# Reviewing mutations in a minibinder against a Bacteroidales cupin

The binder covers a mixed surface on a cupin from Bacteroidales: a helical stretch near the target's C-terminus, several strands, and the loops beside them. It is a 72-residue minibinder that meets this surface with two helices and a C-terminal loop, here called the tail.

Target sequence: MKMIKFNEMATTNNPHGVDARKLHANNDVQVVHILLKPGESLKKHTTAVNVFFYVLEGEGIIEIGNEKQTATKDWLIDSPKEVPHCLYNESNADFRVLVVKTPSPTADQNRKAINTMLNK

Starting binder: GPPPPLSDDDEEDAALLQRLRRRLRRRRRNRAQGAAADYEDDYEDQIVEFYYRALLEALNSGENAAAVLLFV

Backbone model:
Amino acid sequence: MKMIKFNEMATTNNPHGVDARKLHANNDVQVVHILLKPGESLKKHTTAVNVFFYVLEGEGIIEIGNEKQTATKDWLIDSPKEVPHCLYNESNADFRVLVVKTPSPTADQNRKAINTMLNK
Amino acid sequence: GPPPPLSDDDEEDAALLQRLRRRLRRRRRNRAQGAAADYEDDYEDQIVEFYYRALLEALNSGENAAAVLLFV
Repeated sequence: MKMIKFNEMATTNNPHGVDARKLHANNDVQVVHILLKPGESLKKHTTAVNVFFYVLEGEGIIEIGNEKQTATKDWLIDSPKEVPHCLYNESNADFRVLVVKTPSPTADQNRKAINTMLNK
Repeated sequence: GPPPPLSDDDEEDAALLQRLRRRLRRRRRNRAQGAAADYEDDYEDQIVEFYYRALLEALNSGENAAAVLLFV
């Protein structure tokens, strides 16, 4: 039996500059634990695969396309591929979220995303 | 579909690494010349540096670059 505790996983540098930890990944699914301290955010971007967020702790604002809602513990938020999303913590407490991608993005999708960013 | 051939992946990853390196060098020159930095400039630097480090580490270790790139 493989058991993972999020705070025993190493943090990884990421494009948003926040505490991000990859808890689980295979071809079918990628699971990342995100901690947004007060004032931190996942900046607006799109993904090439479908995503959902699950709130573990705290209160944060989640924006999907033109829709914006406050989410708290135990909410699940669906974030369709190719629709812009961002998350931000305007509270004074930690906001913890799982980011789940299905399927895991491919190498080609990742290269394309980086190249698209660099073409700006 | 199936993964691309290994030689094609290596060429694409090397080209991407060079693009990232050129962007980082340009940003460093601009800062050294006293160009003003704002919030979006700092965010772009973080993104470019993140992808450069992740891709370089994958190439040096022989890992698939896709396995080391973080997405959210």

All structures and outcomes here are predictions, with no binding measurements to support them. Each candidate is made from the current lead, meaning the best design so far, and is compared with it. Mutations always refer to the binder.

## Pro4→His and Phe71→Tyr

Pro4→His with Phe71→Tyr is predicted to be harmless but brings no gain, so the starting design remains the current lead. Position 4, in the N-terminal loop, has no lasting contact with the target as either residue. In the tail, Tyr71 keeps the backbone hydrogen bond to target Lys101 but rests against target His45, where the phenylalanine touched target Asn110. Binder Tyr43 also loses its hydrogen bond to target His16.

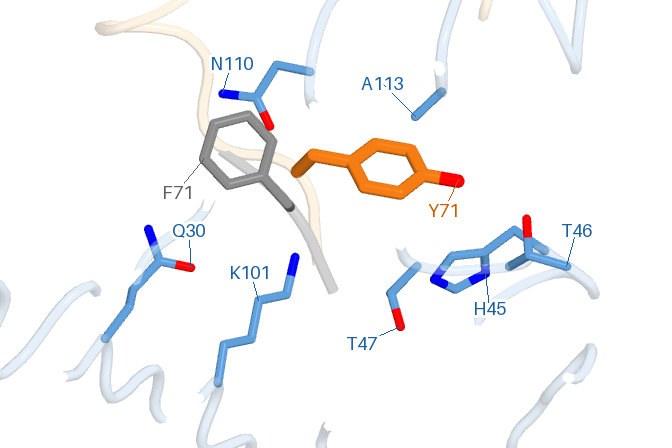
Phe71→Tyr near target His45, Lys101 and Asn110, with the old side chain in gray, the new one in orange and target residues in blue. The close-ups each come from a single predicted structure, whose polar contacts are dashed; the text follows the consensus of the predictions, so the two can differ.

## Tyr43→Asp

Tyr43→Asp is superior by the score and becomes the current lead. The tyrosine, on helix 2, lay against target Lys43 and hydrogen-bonded to target His16. Aspartate gives up that bond but stays against the lysine, which binder Gln46 and Ile47 now touch too. A smaller polar residue probably lets these neighbors close in. Its negative charge may also suit the lysine, although no salt bridge is seen.

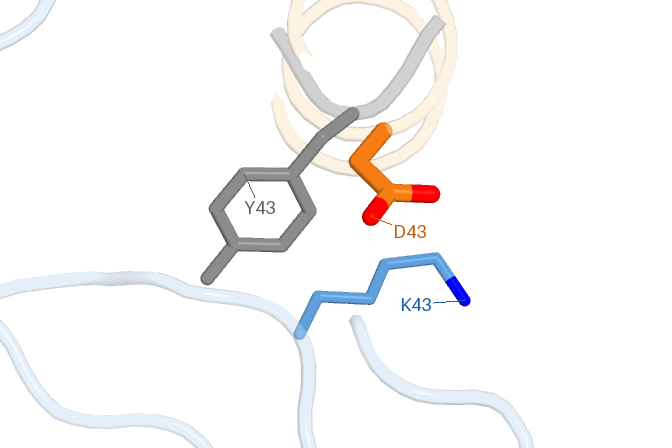
Tyr43→Asp beside target Lys43, with the old binder superimposed on the new pose.

## Leu20→Phe

On its own, Leu20→Phe is predicted to be severely damaging, and it is dropped. Leu20 on helix 1 sits against target Leu118. The phenylalanine keeps that contact and reaches target Ile114 as well, but binder Leu16 loses touch with target Arg111, and binder Arg19 with target Leu118. The ring seems to gain its contact by disturbing the fit of the surrounding helix.

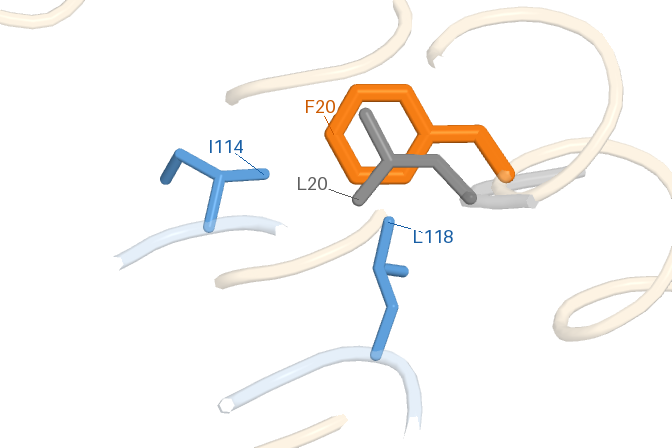
Leu20→Phe with target Ile114 and Leu118.

## Asp13→Asn and Phe71→Ile

Together, Asp13→Asn and Phe71→Ile are predicted to be advantageous, and both pass into the current lead. On helix 1, a salt bridge to target Arg111 becomes a neutral hydrogen bond. In the tail, Phe71 was by now contributing only its backbone bond to target Lys101. Ile71 keeps that bond and nestles against target Asn110, Ala113 and Ile114, while binder Val72 gains target Val99. Better tail packing is a plausible explanation, but neither mutation is tested alone.

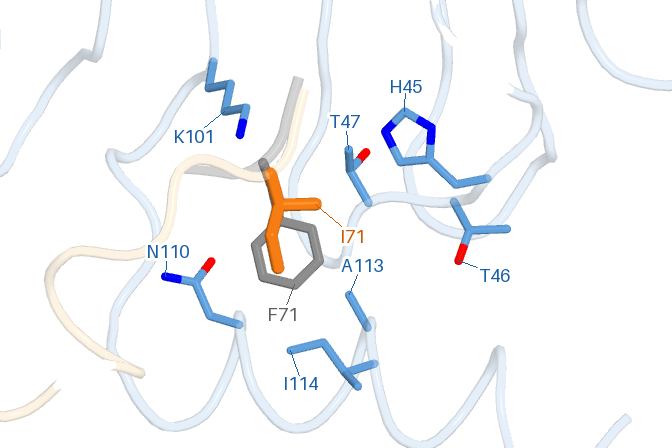
Phe71→Ile among target Lys101, Asn110, Ala113 and Ile114.

## Leu16→Ala and Leu20→Ile

The candidate with Leu16→Ala and Leu20→Ile is far inferior by the score and is set aside. In the current lead, Leu16 lies against target Arg111 and Ile114, and Leu20 against target Leu118. The mutant cannot be placed reliably on the target, so its contacts are unknown. Alanine removes most of one hydrophobic side chain and isoleucine moves the branch point of the other, either of which could loosen helix 1.

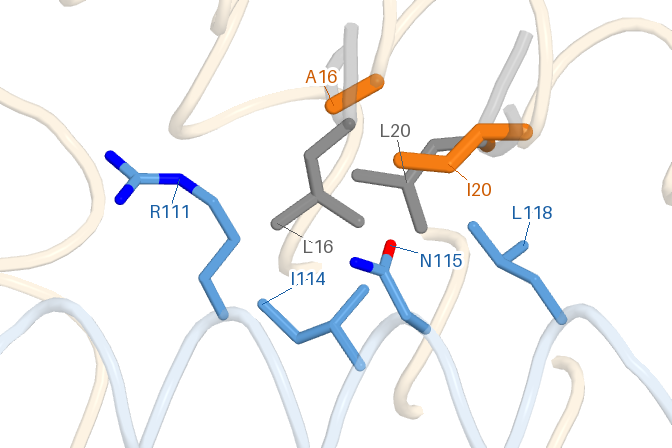
Leu16→Ala and Leu20→Ile with target Arg111, Ile114, Asn115 and Leu118.

## Arg23→Lys and Tyr51→Trp

Arg23→Lys combined with Tyr51→Trp is predicted to be harmful, and the current lead stands. Lys23 on helix 1 touches target Leu118, as the arginine did. Trp51 on helix 2 covers target Pro15 and Ile114, as the tyrosine did. These unchanged contacts do not explain the decline.

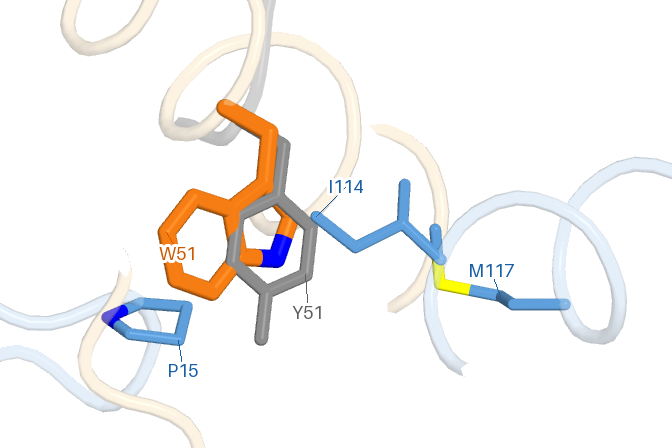
Tyr51→Trp with target Pro15, Ile114 and Met117.

## Asp9→Gln and Leu16→Phe

The prediction for Asp9→Gln with Leu16→Phe is strongly damaging, so neither is kept. Asp9 formed a salt bridge with target Arg111 despite lying near the negative charge of target Asp108. Glutamine removes both the attraction and the repulsion, and only grazes the target.

Phe16 touches the same target residues as the leucine, Arg111 and Ile114, but the rest of helix 1 rearranges. Binder Glu12 stops packing against Arg111, and binder Arg19 loses target Asn115 and Leu118. Binder Leu20 gains Ile114, and binder Arg23 gains hydrogen bonds to target Asn115 and Asn119, evidently without making up the loss. The missing charge, the bulkier ring or both could be responsible.

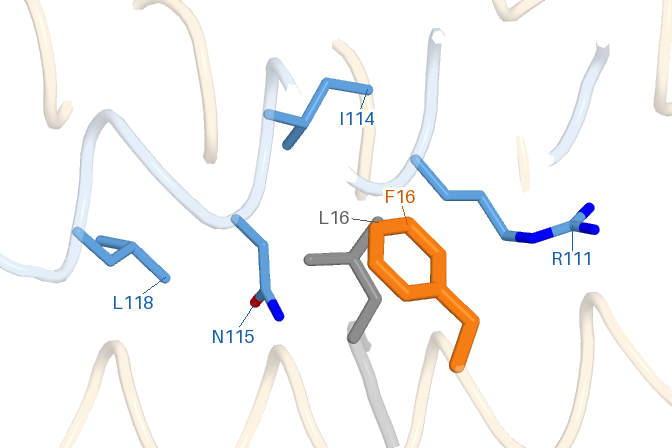
Leu16→Phe with target Arg111, Ile114, Asn115 and Leu118.

## Asp43→Asn and Gln46→Ala

Asp43→Asn and Gln46→Ala are predicted to be tolerated, leaving the current lead in place. Asn43 stays against target Lys43. Ala46 gives up the glutamine's hydrogen bond and most of its contact with that lysine, and binder Ala66 loses target Ala107. Neither the negative charge at 43 nor the bond from 46 appears essential, which suggests that aspartate's earlier advantage owed more to its small size and polarity.

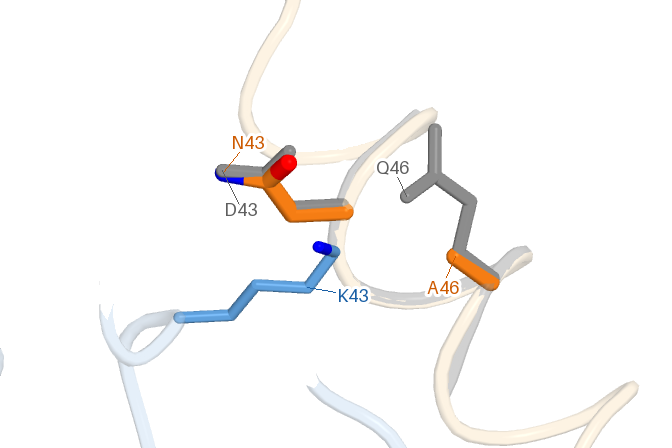
Asp43→Asn and Gln46→Ala beside target Lys43.

## Val48→Phe and Ile71→Asp

With Val48→Phe and Ile71→Asp, the candidate is level by the score and is not adopted. Phe48 on helix 2 keeps the valine's contact with target Met117 and adds target Leu118. Asp71 abandons target Asn110, Ala113 and Ile114, hydrogen-bonds to target His45, and retains the backbone bond to target Lys101. Binder Val72 loses target Val99 and a backbone bond to target His85. Gains and losses may cancel, but position 71 can apparently be polar in this setting.

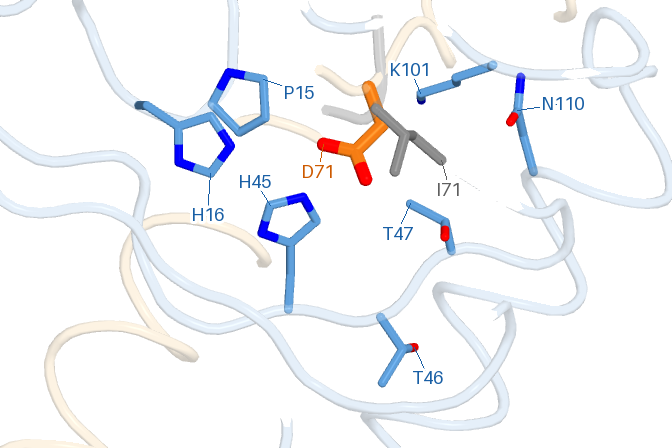
Ile71→Asp near target His45, Lys101 and Asn110.

## Leu20→Met and Val48→Ser

Leu20→Met plus Val48→Ser is predicted to be very harmful and goes no further. Like the earlier phenylalanine, Met20 reaches both target Ile114 and Leu118, and binder Arg19 again loses Leu118. Binder Arg23 gains a hydrogen bond to that leucine's backbone. Ser48 leaves target Met117 and only brushes Leu118. The repeated pattern suggests that position 20 needs leucine's shape, although lost hydrophobic contact at 48 may share the blame.

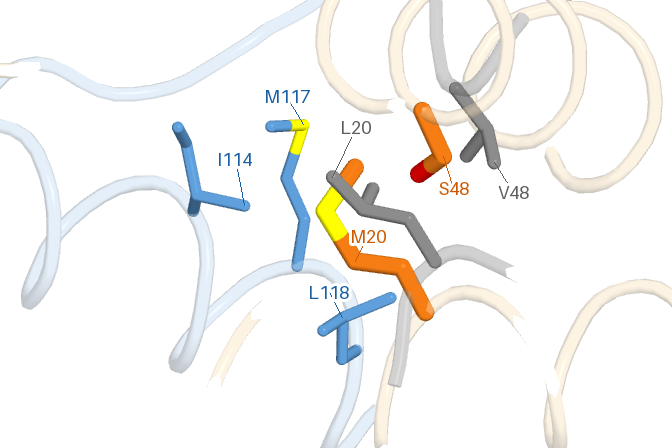
Leu20→Met and Val48→Ser with target Ile114, Met117 and Leu118.

## Tyr39→Arg and Ile47→Met

The pairing of Tyr39→Arg and Ile47→Met on helix 2 is predicted to be helpful and becomes the current lead. Tyr39 no longer had a persistent contact, and the arginine only skims target Ser41. Met47 touches the same target residues as the isoleucine: Pro15, Lys43 and Met117. Its flexible chain may fit among them more easily, but the contacts show no clear cause for the gain.

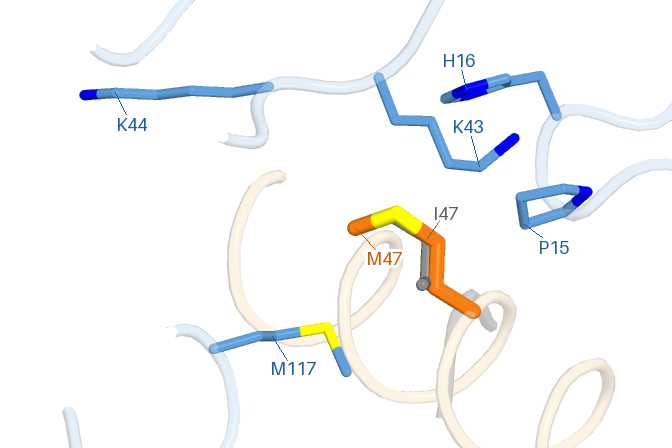
Ile47→Met among target Pro15, Lys43 and Met117.

## Arg23→Gln and Val48→Thr

Arg23→Gln with Val48→Thr is predicted to be harmless, and the current lead is retained. Gln23 still touches target Leu118 but lacks the arginine's hydrogen bond to its backbone. Thr48 makes only glancing contact with target Met117 and Leu118. Elsewhere, binder Arg39 meets target Tyr88, and binder Glu40 switches its salt bridge from target Lys44 to Lys120. Both mutated positions seem to have some latitude, which points tentatively to tryptophan as the problem in the earlier Arg23→Lys and Tyr51→Trp pair.

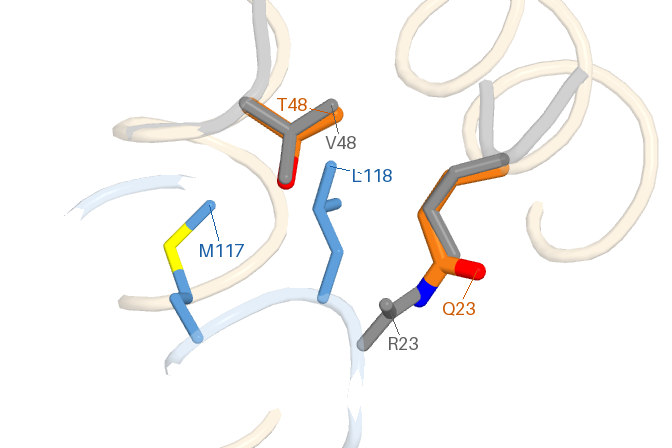
Arg23→Gln and Val48→Thr with target Met117 and Leu118.

## Leu16→Glu and Ile71→Ser

Leu16→Glu and Ile71→Ser yield a candidate that is greatly inferior by the score, and it is discarded. No dependable binding pose emerges. Glutamate puts a charge where leucine met target Ile114 and Arg111, and serine removes the bulk that met target Asn110, Ala113 and Ile114. Since a candidate with Asp71 held level, while every replacement of Leu16 accompanies a large decline, position 16 is the likelier cause.

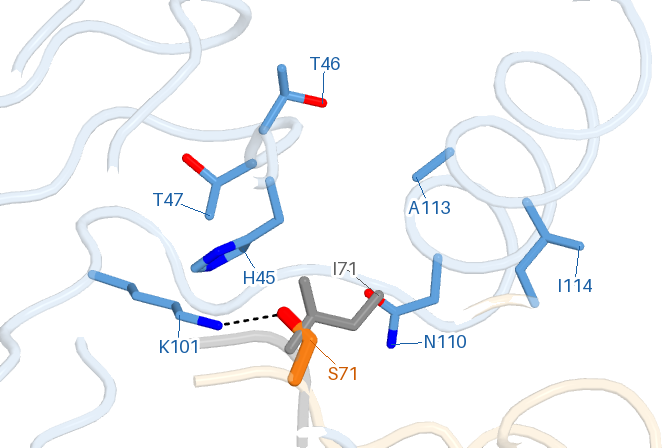
Ile71→Ser near target Lys101, Asn110, Ala113 and Ile114.

## Asp43→Leu and Phe50→Ile

Changing both Asp43→Leu and Phe50→Ile is predicted to be highly damaging, so the current lead is unchanged. Leu43 fails to hold target Lys43, and binder Gln46 loses the lysine too. On the same helix, Phe50 spanned the target loop of Asn13, Asn14 and Pro15, whereas isoleucine reaches only the proline. A greasy side chain may suit the lysine poorly, and a branched one probably cannot cover the loop as a flat ring does. Their shares cannot be separated.

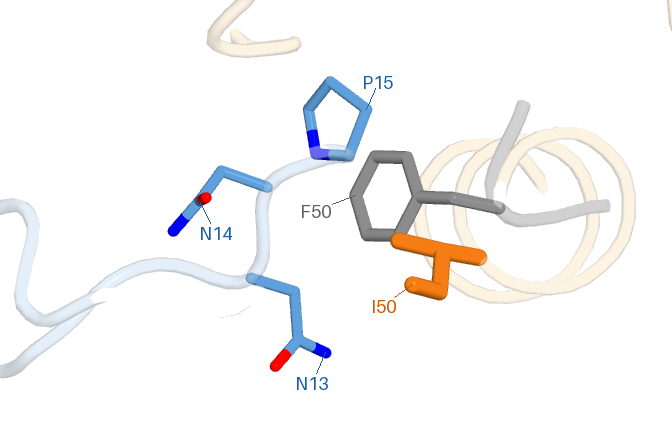
Phe50→Ile with target Asn13, Asn14 and Pro15.

## Asn13→Arg and Phe50→Leu

By the score, Asn13→Arg with Phe50→Leu is much inferior, and neither mutation is carried forward. The modelled placement is too uncertain to read contacts from. Binder Asn13 hydrogen-bonded to target Arg111, so an arginine there could introduce repulsion between positive charges. Leucine again removes the ring that covered target Asn13, Asn14 and Pro15. Either mutation could account for the result.

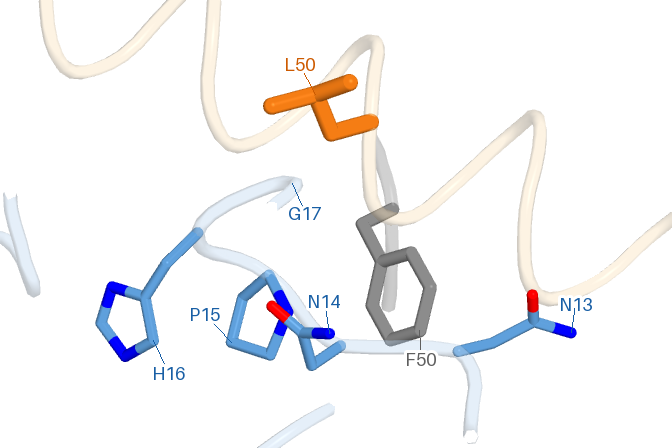
Phe50→Leu beside the target loop from Asn13 to Gly17.

## Leu55→Phe and Leu69→Val

Leu55→Phe together with Leu69→Val is predicted to be advantageous, and this candidate becomes the current lead. Leu55 on helix 2 made no consistent contact, while the longer phenylalanine reaches target Ile114. In the tail, Leu69 only brushed target Asn110 and Ile114, and the compact valine settles against Asn110. Both firmer contacts may contribute.

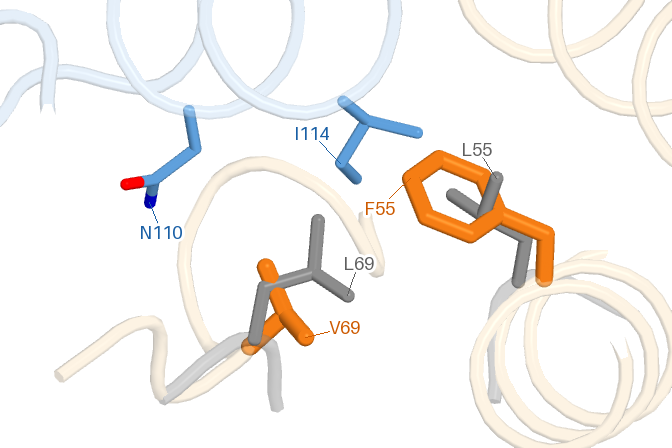
Leu69→Val and Leu55→Phe with target Asn110 and Ile114.

## What this target wants from a binder

The best design overall carries Asp13→Asn, Tyr39→Arg, Tyr43→Asp, Ile47→Met, Leu55→Phe, Leu69→Val and Phe71→Ile. It is far superior to the start by the score, and its interface is predicted with confidence.

Final binder: GPPPPLSDDDEENAALLQRLRRRLRRRRRNRAQGAAADREDDDEDQMVEFYYRAFLEALNSGENAAAVVLIV

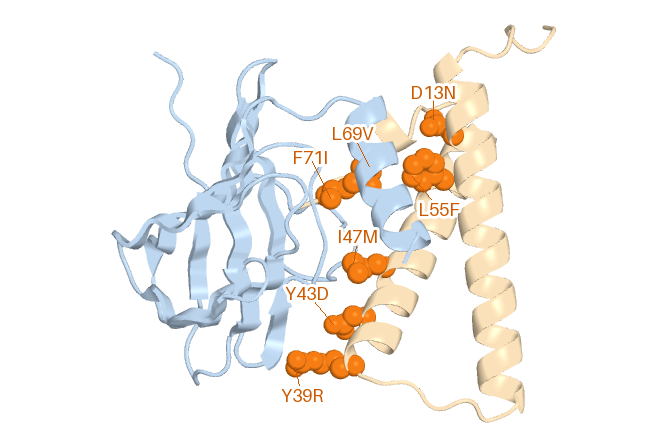
The whole final complex, with the target in pale blue, the binder in pale orange and side chains that differ from the start as orange spheres.

On helix 1, the predictions favor leucine at binder positions 16 and 20, facing target Ile114 and Leu118. Every candidate that replaces either one declines sharply, though only Leu20→Phe is tested alone. Target Arg111 is best met by acidic or neutral polar partners, here Asp9, Glu12 and Asn13. Binder Arg19 hydrogen-bonds to target Asn115 and Asn119, and its contact with target Leu118 is lost in several poor candidates.

On helix 2, they favor a small polar residue at 43 beside target Lys43, and phenylalanine at 50 over the target's Pro15 loop. Met47, Tyr51 and Phe55 complete the hydrophobic cover of target Pro15, Ile114 and Met117. Binder positions 23, 46 and 48 allow some variation.

In the tail, the favored design places compact hydrophobic residues, Val69 and Ile71, against target Asn110. Position 71 accepts several side chains, and its backbone bond to target Lys101 persists in every reliable pose. Binder Leu70 and Val72, never varied, rest against the target's strands and loops.

The predictions argue against reshaping either helix 1 leucine, even when doing so adds a contact. They also caution, on the evidence of paired mutations, against an aliphatic residue at 50, leucine at 43, tryptophan at 51 and a positive charge facing target Arg111.